Mutations in a nanobody modelled against an allophanate hydrolase C-terminal domain

The nanobody covers a patch of strands and adjoining loops on an allophanate hydrolase C-terminal domain-containing protein from Frankiaceae. The surface mixes nonpolar side chains with charged ones. All structures and binding effects described here come from computation, and none is measured.

Target sequence: MTDPPRPARPSPAASPEPAVPLLVVGAHMAGFPAHGRISRHGAVPLGRVRTAPGYRLHDLGGDPARPGLVRDPAVTTSATGELWRLPRPAIAELLLETVPPLGFGWVDLADGRRVLGYLCEAAATAGRPLVPDGDWRRRLP

Starting nanobody: EVQLVESGGGLVQAGGSLRLSCVASGIDSSDDDLAWYRQPPGNERDWVATIMDGFPYYADSVKGRFTVSRDNAKNTLYLQMNSLEPEDTATYYCWDMDDDIWGQGTLVTVSS

The predicted pose of the binder on its target:
Amino acid sequence: MTDPPRPARPSPAASPEPAVPLLVVGAHMAGFPAHGRISRHGAVPLGRVRTAPGYRLHDLGGDPARPGLVRDPAVTTSATGELWRLPRPAIAELLLETVPPLGFGWVDLADGRRVLGYLCEAAATAGRPLVPDGDWRRRLP
Amino acid sequence: EVQLVESGGGLVQAGGSLRLSCVASGIDSSDDDLAWYRQPPGNERDWVATIMDGFPYYADSVKGRFTVSRDNAKNTLYLQMNSLEPEDTATYYCWDMDDDIWGQGTLVTVSS
């Protein structure tokens, strides 16, 4: 046995291609109807995450129903979502597919990271119920 | 002490099978998001498979050949690797994404 010492423990470093972590909080999450929109680009799951305090998650309705995430510094609530790594060209395609009241924006995570994610125009949440515990999966068994 | 320990690696001929295990100690990983990555000799690390919120996900290169699973009672993540090919040769690592902890790796060598 003459192998050299192993290098430092590997981490899920950035891919060799420019890659972007994307936060999804609703229909794009694994097992939900729009997940195919990200998985078709070879998205790699980076795990479940929570936003920092200061976010509201609303049920915008629709068929299928989808949530809207709003930054609101006046609240202490947070949302649960999933982080997926995508190639940079895929981000452009997803942005162009996105229709109001949703768009992309920077989202603060509880662990101090800032990531791109789907955000919702605040005006579109008027009269829309909050998602329990800020967790879209809470509606499933 | 919190750690992950992979085992089950070894030398196998193409077309063969191996089952890797990753045992967690010092933590309860039963609700954690868990993954397998691999690093071929002289190459960058590649994603292999993930269990996230109870659902398995696979890289295209291993779909249909590899199965990720876990046994929460044993705090263990598994990777069943079938129809192995020489390009599957790599050191395989498990990752607990919630606790951000990696194992030390287990070497799989697939000979033609």

Numbering is sequential along each chain and follows no antibody scheme. Every mutation is in the nanobody, and each variant is compared with the parent, the best design up to that point.

D28S is predicted to be strongly deleterious. D28, in CDR1, has no lasting contact with the target, yet the variant cannot be placed reliably. The contacts do not explain this.

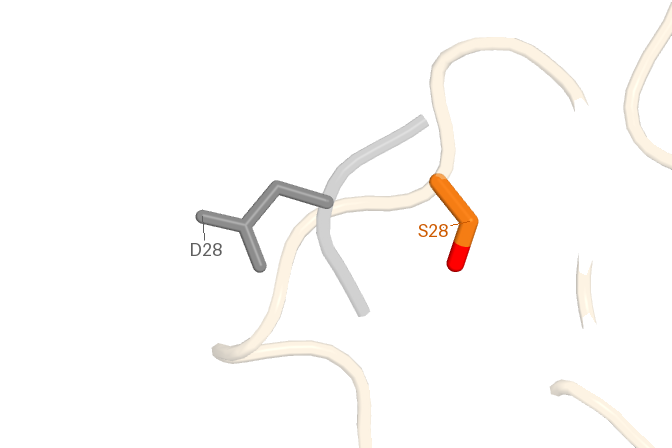
D28S, with no target residue near enough to draw; close-ups show old side chains in gray, new ones in orange and target residues in blue. Here and below, any dashes link polar atoms that lie close in one sampled model; the text follows the consensus of the predictions, so the two can differ.

With D53E, the modelled interface deteriorates sharply. D53, in CDR2, forms salt bridges with target R48 and R137 but also lies near the target's acidic E82. The variant's binding mode is uncertain. Glutamate keeps the charge, so its extra length may crowd the site or worsen repulsion from E82.

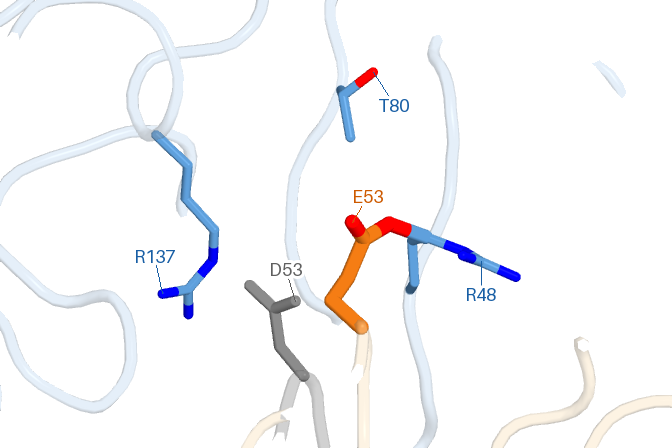
D53E with target R48, T80 and R137.

T50M is expected to reduce affinity greatly. T50, in CDR2, rests against target P45, and no dependable complex emerges with methionine. The longer side chain may not fit there.

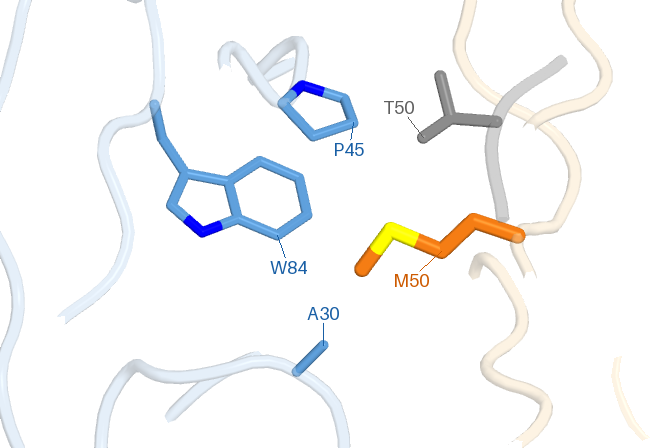
T50M with target A30, P45 and W84.

The D33N variant is predicted to bind far worse. D33, in CDR1, lies against target G47 and R48, hydrogen-bonds to the R48 backbone and forms a salt bridge with its side chain. The variant has no well-defined placement. Asparagine is similar in size but neutral, which suggests that the charge matters.

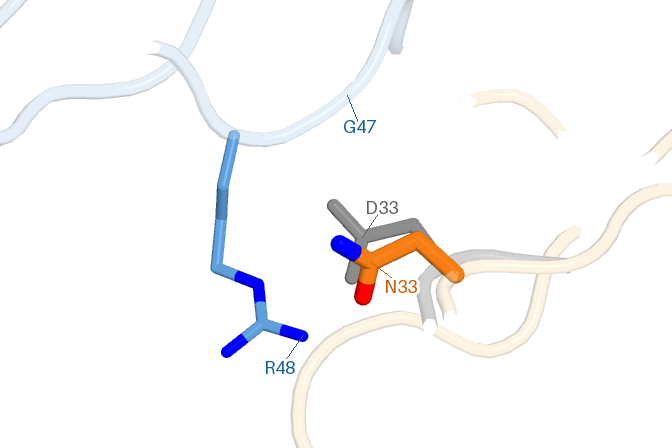
D33N laid onto the parent's pose, with target G47 and R48.

For D33S+F55L, the prediction is strongly deleterious. Serine cannot reproduce the salt bridge of D33, while F55, in CDR2, only grazes target R137. The variant's orientation is unresolved, and the two effects cannot be separated here.

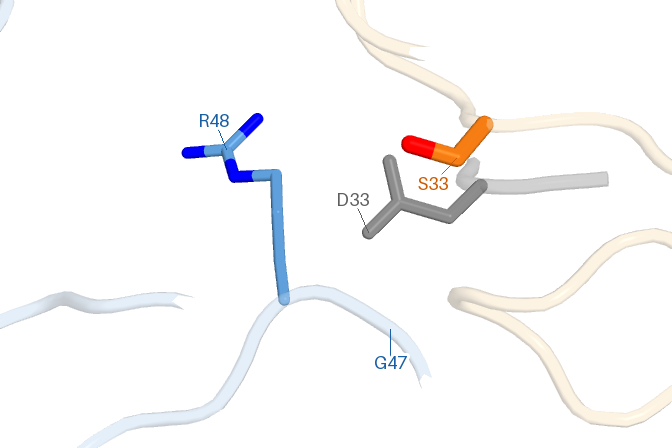
D33S with target G47 and R48.

D31K+D33Y+Y57I is predicted to bind worse. In CDR1, K31 loses the backbone hydrogen bond that D31 makes to target R48. Y33 touches R48 and hydrogen-bonds to target E82 and R137, but gives up the aspartate's bonds to R48. In CDR2, I57 keeps the tyrosine's contact with target W84 and loses A30. The salt bridge from nanobody D53 to R48 also disappears, and a new one from nanobody D98 apparently does not compensate.

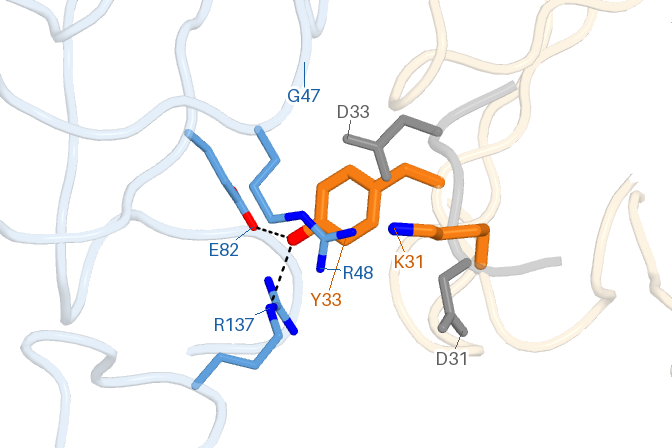
D33Y and D31K with target G47, R48, E82 and R137.

D98T is expected to enhance affinity. Neither residue at this CDR3 position engages the target consistently, but nanobody M52 gains contact with target R48. The effect is probably indirect, perhaps through loop conformation. This variant becomes the parent.

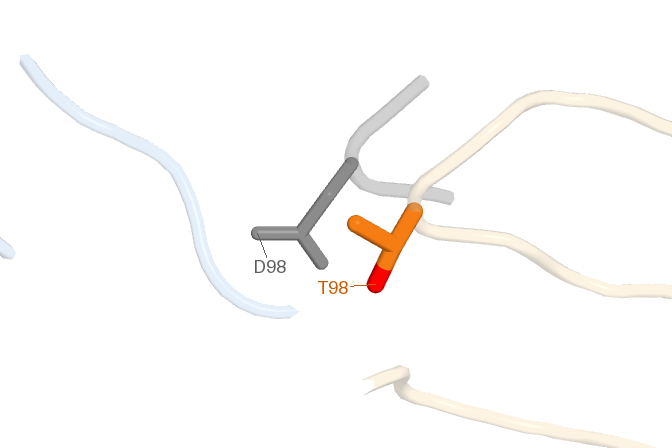
D98T, with no target residue near enough to draw.

P56L is predicted to be neutral. Proline and leucine at this CDR2 position both stay clear of the target. Neighbouring F55 settles against target A30 and G31 without a net gain, and the mutation is not retained.

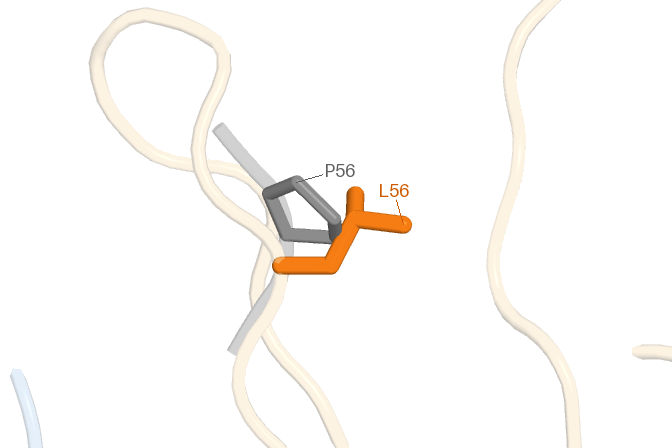
P56L, with no target residue near enough to draw.

G54S leaves the modelled interface about as good as before. The nanobody shifts on the target, but this CDR2 position makes no persistent contact as glycine or serine. The parent is unchanged.

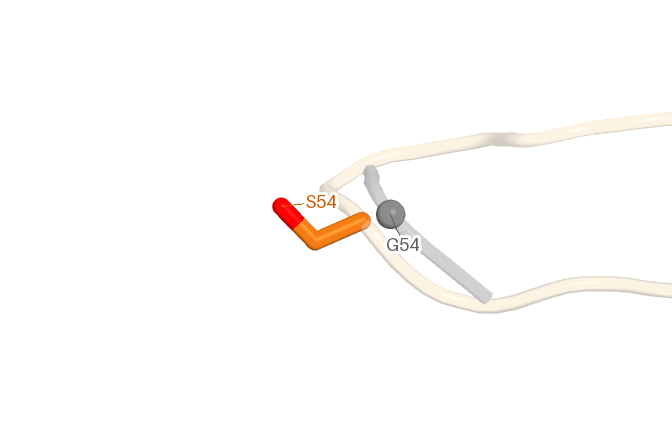
G54S, with no target residue near enough to draw.

With D28S+G54S+Y57F, the modelled interface improves. Neither serine contacts the target, while F57 keeps the tyrosine's contacts with target A30 and W84 and adds P45. As the nanobody shifts, its D31 gains a salt bridge with target R48, and its F55 meets target A30 and G31. A ring without a hydroxyl plausibly suits this nonpolar patch, but Y57F is not tested alone. The earlier predicted penalty of D28S evidently depends on context. All three mutations carry forward.

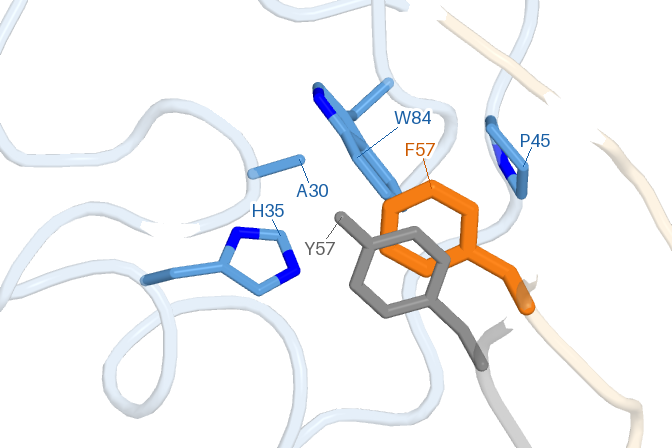
Y57F with target A30, H35, P45 and W84.

D33S on this parent is predicted to be highly deleterious. Serine only brushes target G47 and R48, making neither the salt bridge nor the hydrogen bond. Nanobody D31 also loses its backbone hydrogen bond to R48, and M52 its contact there, so D33 appears to hold its neighbours in place.

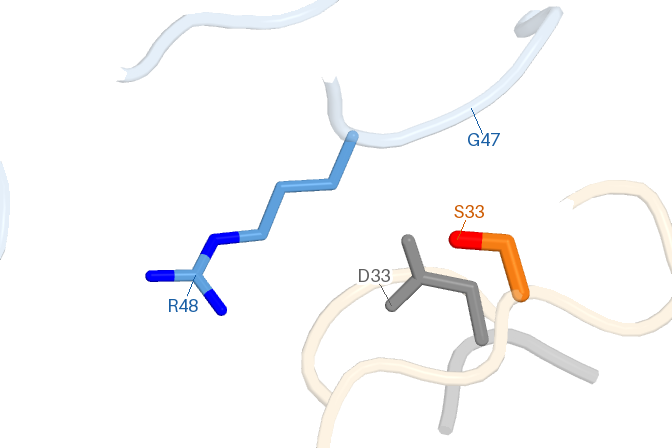
D33S with target G47 and R48.

A large reduction in affinity is expected for D33Q+F57R. The pair removes the charge facing target R48 and replaces the ring against target A30, P45 and W84 with a flexible cation. No reliable arrangement is found, and either mutation could be responsible.

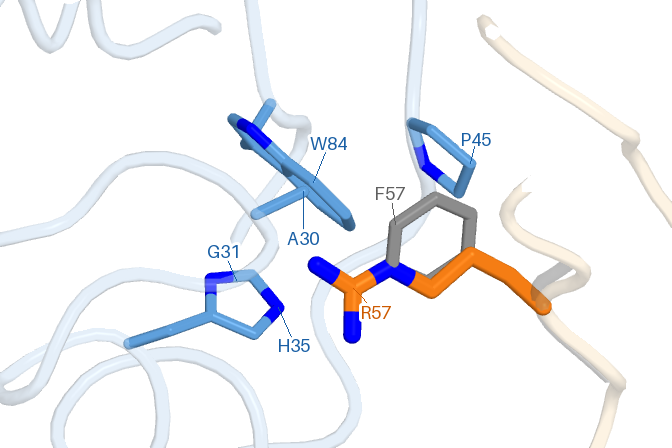
F57R laid onto the parent's pose, with target A30, G31, H35, P45 and W84.

D33Q alone is predicted to bind much worse. Glutamine preserves the contacts with target G47 and R48 and the hydrogen bond to the R48 backbone, but not the salt bridge. The nanobody moves, and its M52 and D53 no longer rest against R48. Hydrogen bonding alone seems insufficient at position 33.

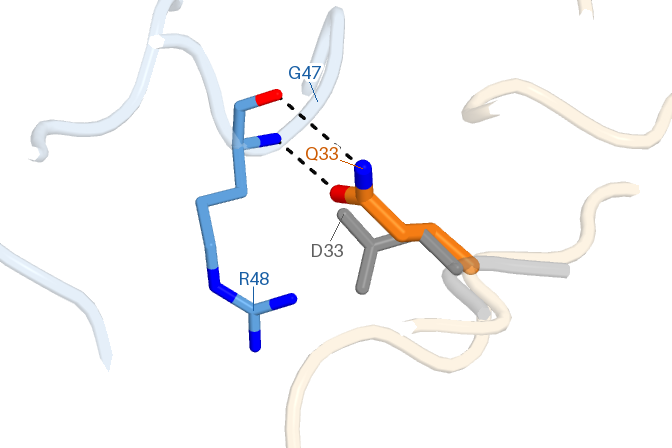
D33Q with target G47 and R48.

Under D33S+F57E, the modelled interface deteriorates severely. The salt bridge from position 33 is again removed, and a carboxylate replaces the ring on the nonpolar patch. The variant cannot be positioned with confidence. Since D33S alone is predicted to be very costly, this says little about glutamate at 57.

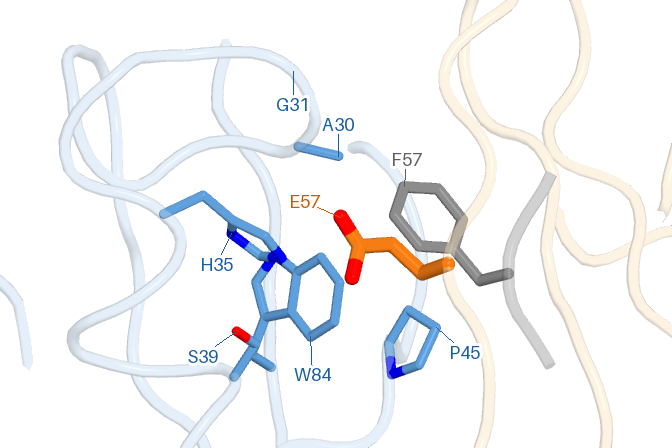
F57E with target A30, G31, H35, S39, P45 and W84.

D53V+F55R is predicted to be beneficial. V53 still lies against target R48 and R137, giving up the salt bridges but also the like charge near target E82. R55 keeps contact with target A30, loses G31 and brings a positive charge near R137, while the nanobody shifts. Relief of repulsion from E82 may outweigh these costs, which would fit the D53E result, although neither mutation is isolated. The pair enters the parent.

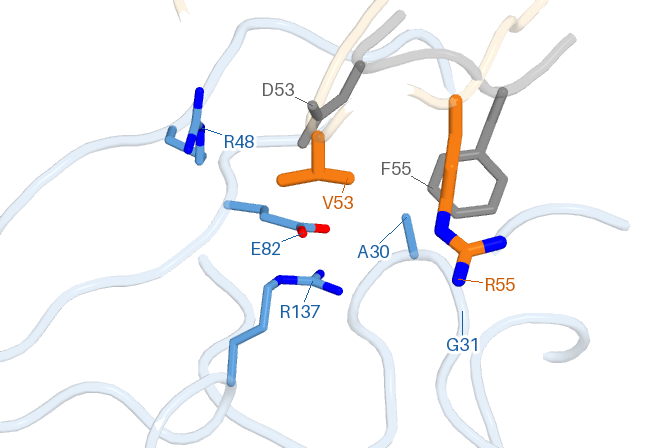
D53V and F55R with target A30, G31, R48, E82 and R137.

T50S+R55K+F57L is expected to reduce affinity substantially. S50 hardly reaches target P45, K55 trades target A30 for G31, and L57 only skims target A30, H35 and W84. The nanobody is displaced: its D33 pairs with target R137, approaches E82 and loses its hydrogen bond to the R48 backbone. Smaller side chains at 50 and 57 may underfill the patch, but no single mutation can be blamed.

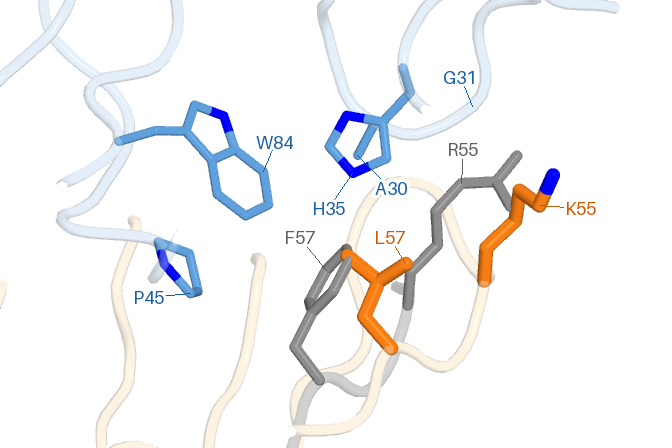
F57L and R55K with target A30, G31, H35, P45 and W84.

The best design overall carries D28S+D53V+G54S+F55R+Y57F+D98T. It has a confidently modelled interface and is predicted to bind far better than the starting nanobody.

Final nanobody: EVQLVESGGGLVQAGGSLRLSCVASGISSSDDDLAWYRQPPGNERDWVATIMVSRPFYADSVKGRFTVSRDNAKNTLYLQMNSLEPEDTATYYCWDMTDDIWGQGTLVTVSS

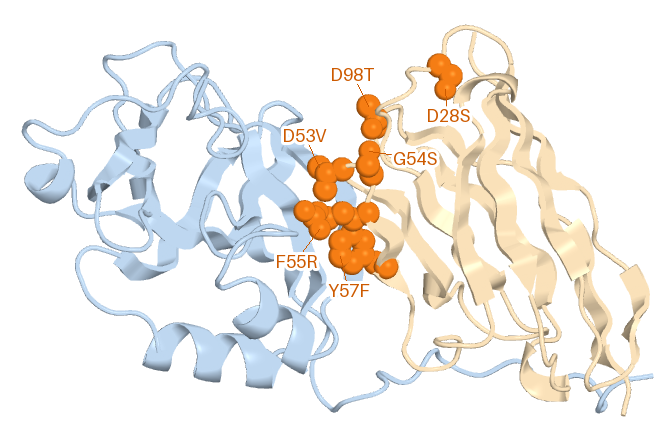
The final complex, with the target in pale blue, the nanobody in pale orange and side chains that differ from the start as orange spheres.

Against this target, the predictions favor an aspartate at nanobody position 33 that engages both the backbone and the charge of target R48, supported by a backbone hydrogen bond from D31. They also favor close nonpolar coverage of target V44 to G47, A30 and W84. Nanobody W47, M52 and M97 supply part of it, though they are never varied. The rest comes from a compact threonine at 50 and an aromatic ring at 57, phenylalanine in the best design. Position 53 need not be acidic, since valine there is favored in combination with arginine at 55.

The predictions argue against neutral replacements for D33, methionine at 50 and glutamate at 53. Nonaromatic residues at 57 also fare poorly, though they appear only alongside other mutations. Positions away from the target, such as 28 and 98, can still change predicted binding and are best judged in the context of the whole design.